Target, a PASTA domain-containing protein from Haloechinothrix (possibly a single domain of it): MSGQLPEITEVPDVVGFDAREACAIVRSAGLVPYGPDYTAEPESGVVMAQAPIANAGAECGAAVFLWAARGGHAHEPGPPEKDPGKTLEPA

Starting nanobody (VHH): QLQLVESGGGLVQAGGSMRLSCAASGFSDIAVMGWHRQAPGKQRELVAKIGLTVAIYDDSVKGRFTISRDNTKNTVYLQMNSLKVEDTAVYYCAAVAAEGGSNKDYWGQGTQVTVSS

Folding the sequences together gives this model.
């Protein structure tokens, strides 16, 4: 976006995406992805949390912090071939 | 009990359209829902995913398939247009939901889509 005012964008909701997908989405929104405390952006795992919160306003070029971790069952794109009864227990 | 149940598959002529549905039950909060497919003799591949607002697609289906989500029903849809014989596959619904501090993958049993020439 261009203009005479600071360019503002909306922080995308990337919780639940793979780390690389999430970083690509953040960049497409005009923002810069990082790990916690300005560490390197996550390259593996699934995003469990983000800051700022989704739909918050942010200036273009602002940071989005991503917490990514490996899931308990499988967090990579290739899904496991397991019967449903051996997946996670109901809450 | 956590479940994903696909519906809407079947036989369709090439060039036709079909809509898949997947209802999720027992989940309190689902971060991402999506569709994968597996053709005979091939590895399962991503078709499309959708978070609360953002959708991504495999290049082979862009412009032909549309993913959408109804969060009030915890249901994801895949509208498939301009179907080709190479779209023939078992289509699996998938969901990513948090449990115990980590995101976990959940899978449906799949629904067959067959595109005839």
């Amino acid at each position: 976006m261009s203009g005479q005012l600071p360019e503002i964008t909306e922080v995308p909701d990337v919780v639940g995406f793979d780390a690389r997908e999430a970083c690509a989405i953040v960049r497409s929104a005009g923002l810069v992805p990082y790990g916690p405390d300005y560490t390197a952006e996550p390259e593996s795992g699934v995003v469990m949390a983000q800051a700022p919160i989704a739909n918050a306003g942010a200036e273009c070029g602002a940071a989005v912090f991503l917490w990514a971790a490996r899931g308990g069952h499988a967090h990579e794109p290739g899904p496991p071939e397991k019967d449903p009864g051996k997946t996670l227990e109901p809450a | 009990q956590l479940q994903l149940v696909e519906s809407g598959g079947g036989l369709v002529q090439a060039g036709g359209s079909m809509r898949l549905s997947c209802a999720a039950s027992g989940f309190s909060d689902i971060a991402v829902m999506g569709w994968h497919r597996q053709a005979p003799g091939k590895q399962r591949e991503l078709v499309a995913k959708i978070g609360l607002t953002v959708a991504i697609y495999d290049d082979s289906v862009k412009g032909r398939f549309t993913i959408s989500r109804d969060n009030t029903k915890n249901t994801v849809y895949l509208q498939m247009n301009s179907l080709k014989v190479e779209d023939t596959a078992v289509y699996y619904c998938a969901a990513v939901a948090a449990e115990g501090g980590s995101n976990k993958d959940y899978w449906g049993q799949g629904t067959q889509v067959t595109v005839s020439s």

The site centred on a target loop running from D13 to D18, with F17 offering an aromatic surface, and a helix carrying E21 and I25. The nanobody met this partly acidic, partly hydrophobic patch with all three CDRs, and its CDR3 also reached target G72. Numbering is sequential along each chain and follows no antibody scheme. All structures and effects on binding were computed, so they are presumably reasonable guesses rather than measurements.

## Trial 1: I56L

CDR2 residue I56 rested against target F17 and E21. Grafting I56L onto the starting design left its predicted grip about the same. Leucine kept both contacts and reached target I25 in a shifted pose, so either isomer seemed to serve. The starting design remained the current lead.

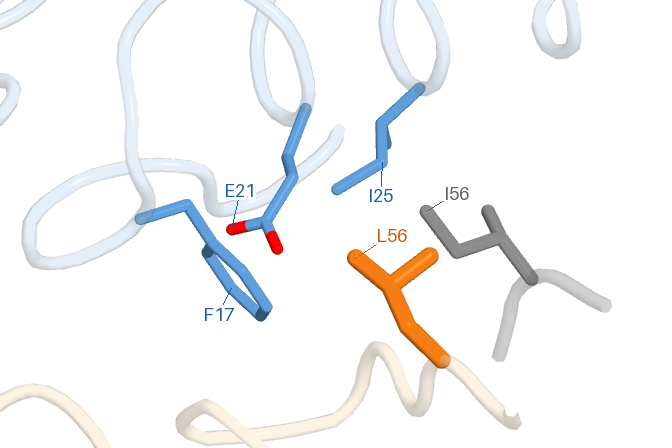
I56L beside target F17, E21 and I25, with the old side chain gray, the new one orange and target residues blue. Here and below, any dashes link polar atoms that lie close in one sampled model; the description keeps to bonds found in a majority of the models.

## Trial 2: K104V and D105L

In CDR3, K104 lay against target G72, while D105 grazed target H73, A74 and H75. When K104V and D105L were applied, binding was expected to weaken. The variant could not be placed reliably on the target, and neither replacement could be blamed alone.

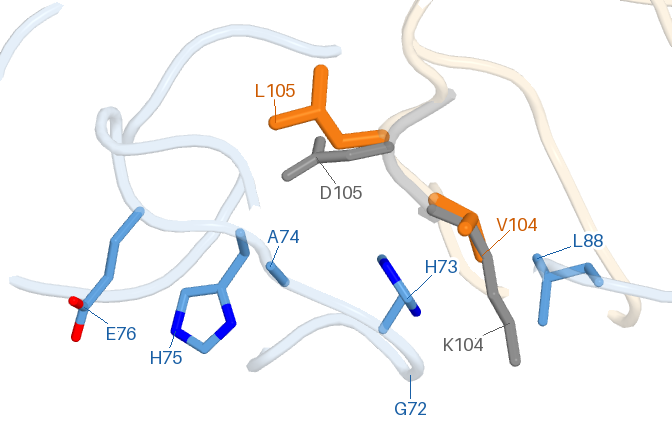
K104V and D105L laid onto the earlier pose, near target G72 through E76.

## Trial 3: G51R

G51 of CDR2 only brushed target F17. Following G51R, the target was predicted to be bound far worse than by the current lead. No dependable pose emerged; perhaps there was no room for a side chain, or the loop needed glycine's backbone freedom.

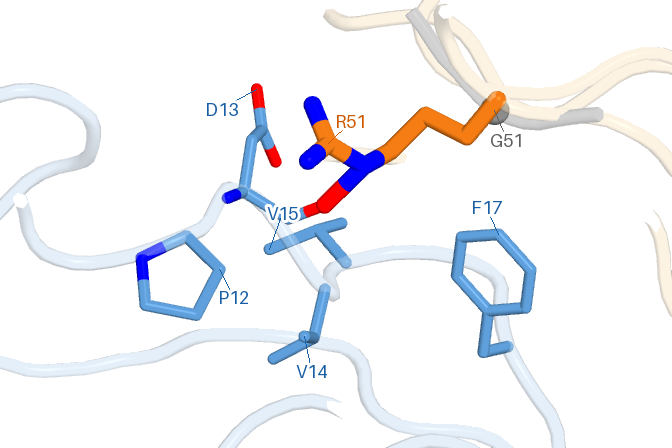
G51R near target D13, V14, V15 and F17.

## Trial 4: V54Y

CDR2 residue V54 sat against I25 on the target helix. Swapped into the current lead, V54Y impaired modelled binding. The new contacts were uncertain, but tyrosine may have been too bulky for a spot that suited valine.

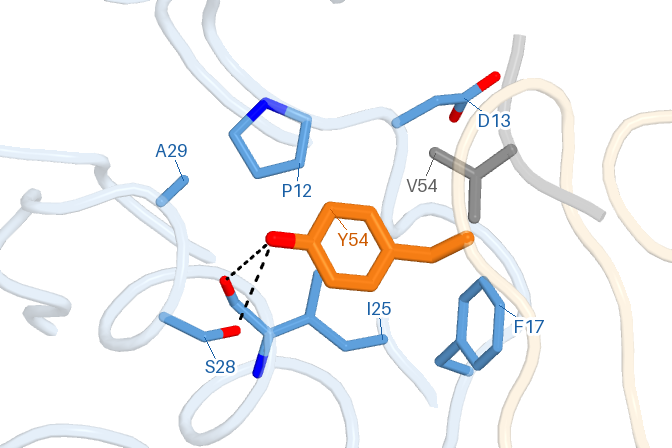
V54Y near target F17, I25, S28 and A29.

## Trial 5: A31F

A31 in CDR1 touched target V15. Grafting A31F onto the current lead loosened its predicted grip. With no trustworthy pose to inspect, one can only suspect that the rigid ring fitted poorly against the target loop.

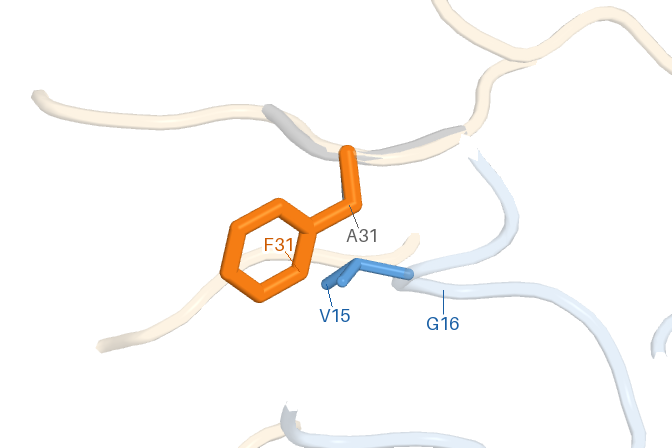
A31F laid onto the earlier pose, beside target V15 and G16.

## Trial 6: V96R

CDR3 residue V96 leaned on target G16. When V96R was applied, computed binding strengthened greatly, and the variant became the current lead. In a shifted pose, arginine lay against target G16 and V46, hydrogen-bonded to the G16 backbone and formed a salt bridge with target D18. Its length probably let it keep nonpolar contact while bringing a positive charge to the acidic loop.

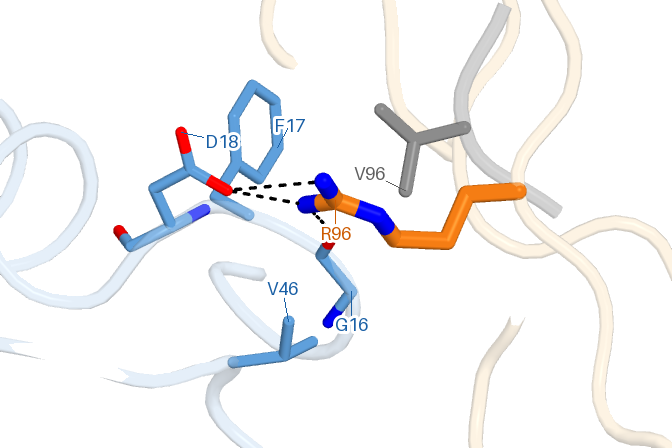
V96R with target G16, F17, D18 and V46.

## Trial 7: N103L and D105L

Binder N103 touched target V46 and shared a backbone hydrogen bond with target G72, while binder D105 skimmed target G72 and A74. Following N103L and D105L, predicted binding fell far below that of the current lead. No reliable pose was found. Both pairs containing D105L had now fared badly, which cast suspicion on it without isolating it.

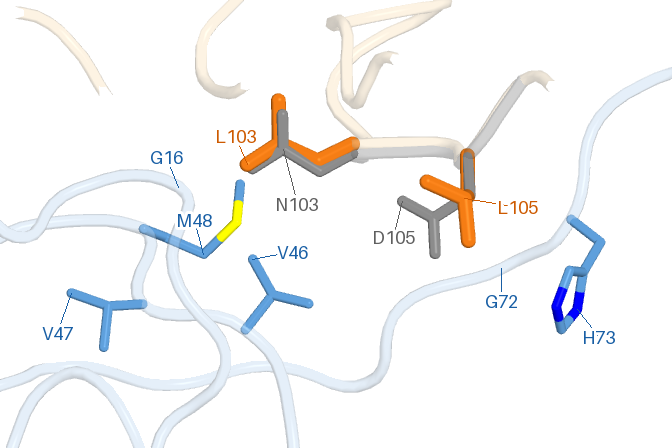
N103L and D105L laid onto the earlier pose, near target V46, M48, G72 and H73.

## Trial 8: L52R and K104A

L52 of CDR2 contacted target D13, and K104 of CDR3 lay along target G72, H73 and A74. Swapped in together, L52R and K104A boosted predicted binding, and both were carried forward. Arginine stayed against D13, while alanine only grazed target G72, H73 and H75. The pose shifted, giving binder D105 a backbone hydrogen bond with target H75 and bringing binder Y106 against that histidine. A positive charge may have suited D13, or the smaller residue may have let CDR3 settle along the target strand; the trial could not separate the two.

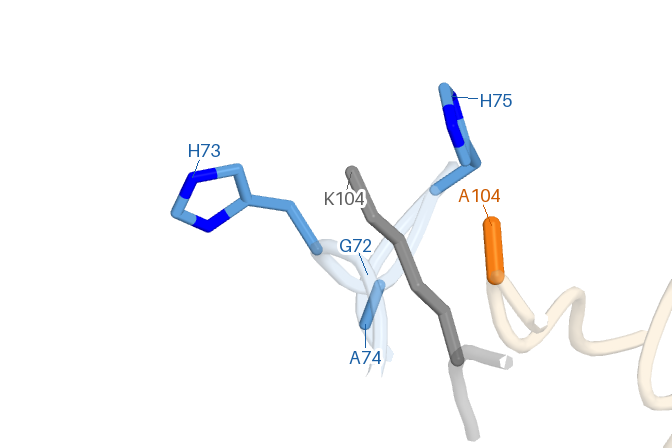
K104A beside target G72, H73, A74 and H75.

## Trial 9: I56L and Y57L

In CDR2, I56 now touched target F17, E21 and I25, whereas Y57 had no lasting contact with the target. Grafting I56L and Y57L onto the current lead weakened its modelled hold. The pose moved, but neither position changed partners, so the contacts did not explain the loss. The earlier neutrality of I56L pointed tentatively to Y57L.

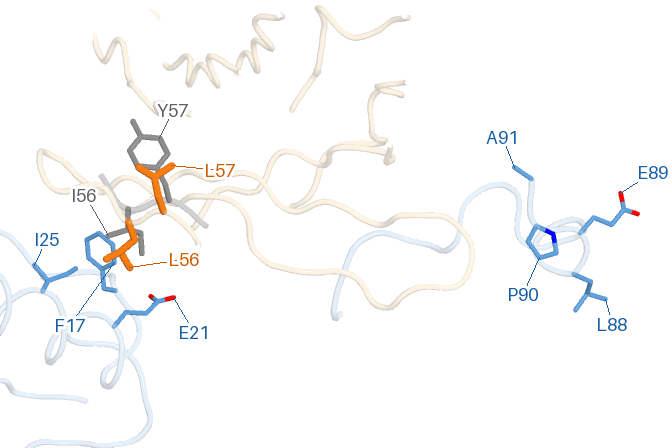
I56L and Y57L with target F17, E21, I25 and L88 through A91.

## Trial 10: I56L and R96Y

Binder I56 lay against target F17, E21 and I25, and binder R96 engaged target G16, D18 and V46. When I56L and R96Y were applied, binding was predicted to weaken sharply. Leucine kept the same partners, but tyrosine retained only V46, losing the salt bridge and hydrogen bond. As the pose shifted, binder N103 left V46, and binder D105 and Y106 let go of target H75. Removing the arginine was the likelier cause, although it was not tested alone here.

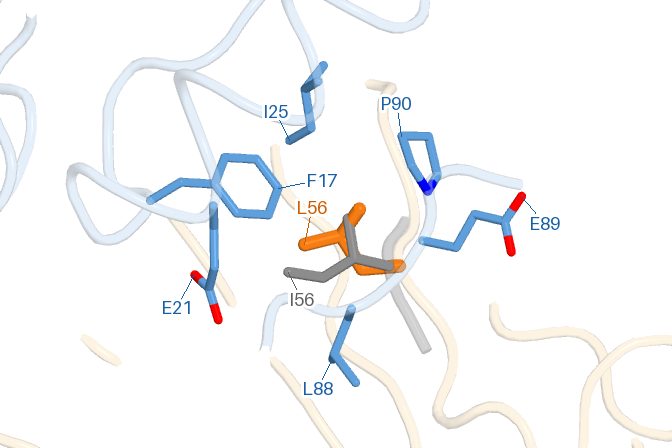
I56L with target F17, E21, I25 and L88 through P90.

## Trial 11: R96N

This time binder R96, with its links to target G16, D18 and V46, was replaced on its own. Following R96N, the target was expected to be bound less well than by the current lead. Asparagine touched only G16. In the altered pose binder K49 gained contact with target F17, but binder N103 lost V46, and binder D105 and Y106 lost target H75. Polarity without arginine's reach and charge was apparently not enough.

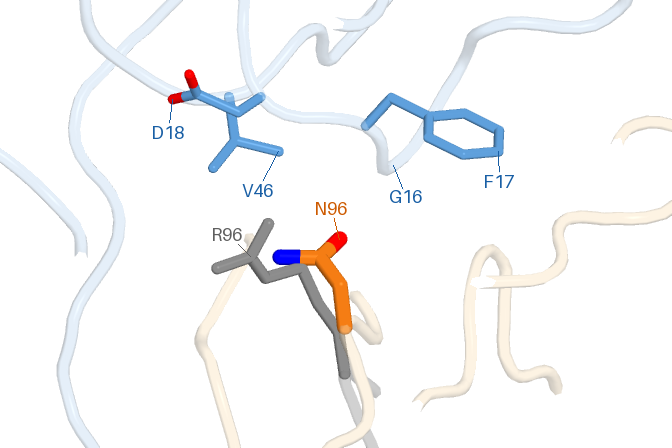
R96N with target G16, F17, D18 and V46.

## Trial 12: R96T

Threonine next took the place of binder R96, the partner of target G16, D18 and V46. Swapped into the current lead, R96T reduced computed binding. It too touched only G16, and the pose shifted, bringing binder K49 onto target F17 but breaking the backbone bond between binder D105 and target H75. Every alternative at position 96 lacked arginine's salt bridge and hydrogen bond, the likely source of its advantage.

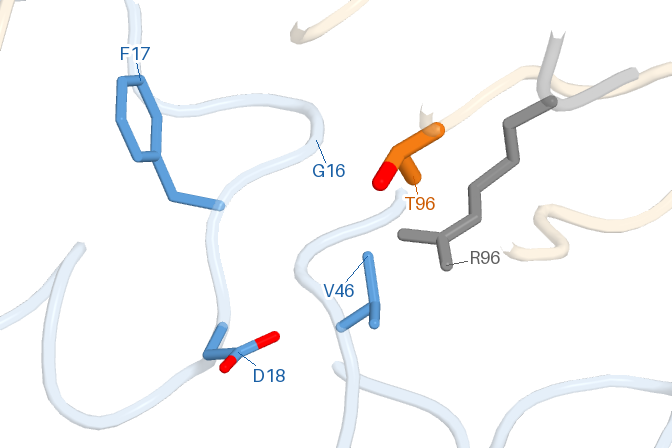
R96T with target G16, F17, D18 and V46.

## Trial 13: A31L

By now A31 of CDR1 made only glancing contact with target V15 and G16. Grafting A31L onto the current lead improved its predicted grip, and the replacement was kept. Leucine settled against target G16 and M48. With the accompanying shift, binder K49 met target F17, and binder D105 gained a backbone hydrogen bond with target H73 and contact with target A74. Leucine probably reached the nonpolar methionine while fitting more easily than phenylalanine, though that ring had been tried in an earlier design.

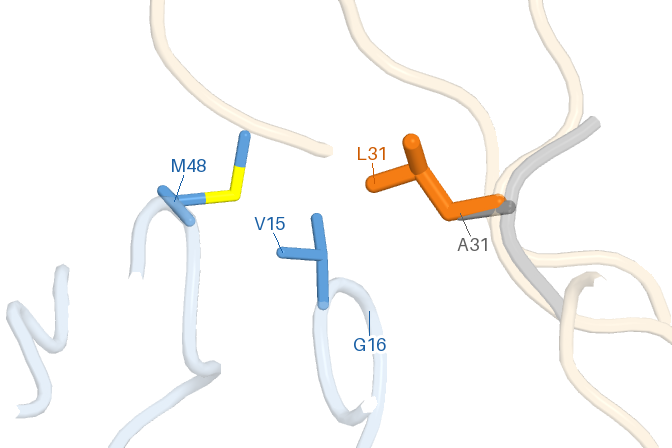
A31L with target V15, G16 and M48.

## Trial 14: G51P and D105G

Binder G51 lightly touched target F17, while binder D105 contacted target A74 and paired its backbone with target H73 and H75. When G51P and D105G were applied, modelled binding weakened severely. No pose could be trusted. Proline may have distorted CDR2, or glycine may have made CDR3 too flexible to hold its backbone pairing.

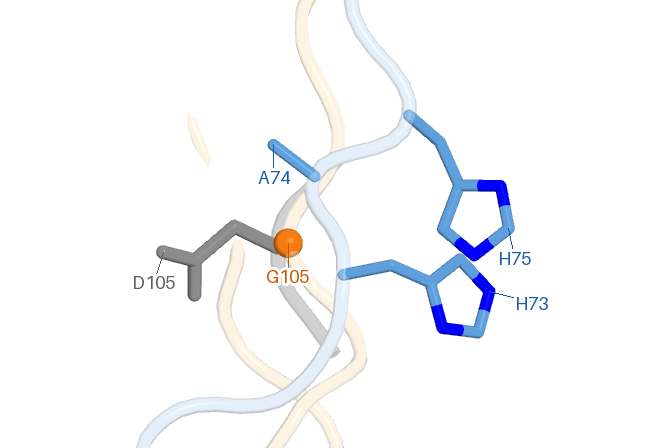
D105G laid onto the earlier pose, beside target H73, A74 and H75.

## Trial 15: K49V

K49 of CDR2 lay against target F17 and E21 and formed salt bridges with target D18 and E21. Following K49V, the target was predicted to be held far more weakly than by the current lead. The variant had no convincing pose, but a short, neutral valine could make neither salt bridge, which plausibly accounted for the loss.

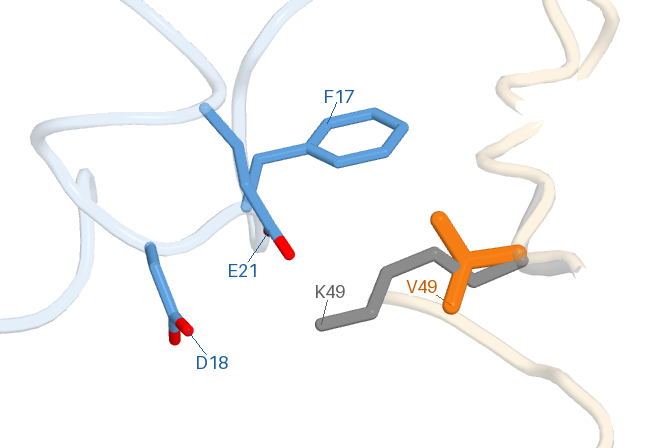
K49V laid onto the earlier pose, near target F17, D18 and E21.

## Trial 16: R52S and A104V

Binder R52 now formed a salt bridge with target D13, and binder A104 brushed target H73 and H75. Swapped into the current lead, R52S and A104V impaired predicted binding. Serine hydrogen-bonded to D13, and valine touched target A74. Meanwhile binder N103 lost a hydrogen bond to the target G72 backbone, and binder D105 lost its links to target H73 and A74. Either the missing charge or extra bulk beside the strand could have been responsible.

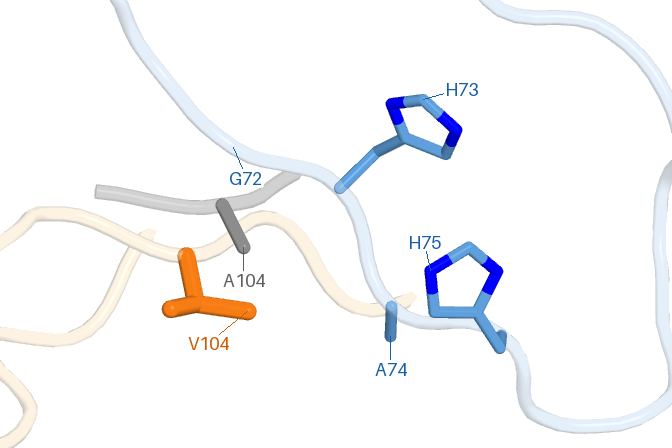
A104V beside target G72, H73, A74 and H75.

## Trial 17: G51Y

Binder G51 still sat at the edge of target F17. Grafting G51Y onto the current lead greatly loosened its computed grip. The pose was again unresolved. Arginine and tyrosine alone, and proline in a pair, had all fared very badly here, consistent with a need for glycine's small size or backbone freedom.

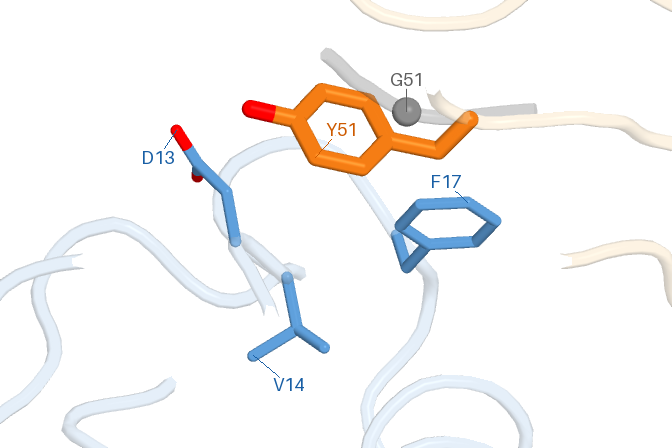
G51Y near target D13, V14 and F17.

## The final design and its interface

The best design of the series, from trial 13, carried A31L, L52R, V96R and K104A. Its interface was confidently modelled, and its predicted binding was far better than that of the start.

Final sequence: QLQLVESGGGLVQAGGSMRLSCAASGFSDILVMGWHRQAPGKQRELVAKIGRTVAIYDDSVKGRFTISRDNTKNTVYLQMNSLKVEDTAVYYCAARAAEGGSNADYWGQGTQVTVSS

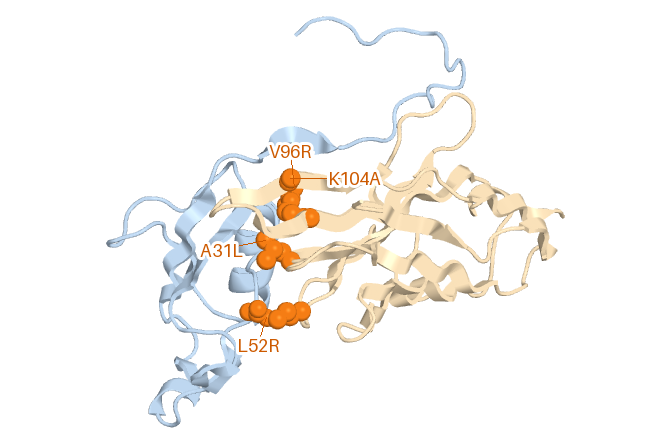
The whole final complex, with the target pale blue, the binder pale orange and side chains that differ from the start as orange spheres.

The predictions favored long, positively charged side chains facing the target's acidic residues. Binder K49, paired with target D18 and E21, and binder R96, engaging target D18 and the G16 backbone, had the clearest support. Binder R52 opposite target D13 fitted the pattern but was never tested alone. Around these charges, moderately sized aliphatic residues were favored: binder L31 against target G16 and M48, and binder V54 and I56 over target F17 and I25, with leucine tolerated at 56. Binder V32 also covered target G16 and F17 but was never varied.

The other part of the modelled interface relied largely on backbone hydrogen bonds, from binder N103, D105 and W107 to the target strand spanning G72 to H75. The predictions favored keeping N103 and D105 with a small alanine between them, although that evidence came only from paired replacements. They argued against putting branched hydrophobic residues into that stretch, placing aromatic rings at binder positions 31 or 54, replacing binder G51, or giving up the positive charge at 49 or 96.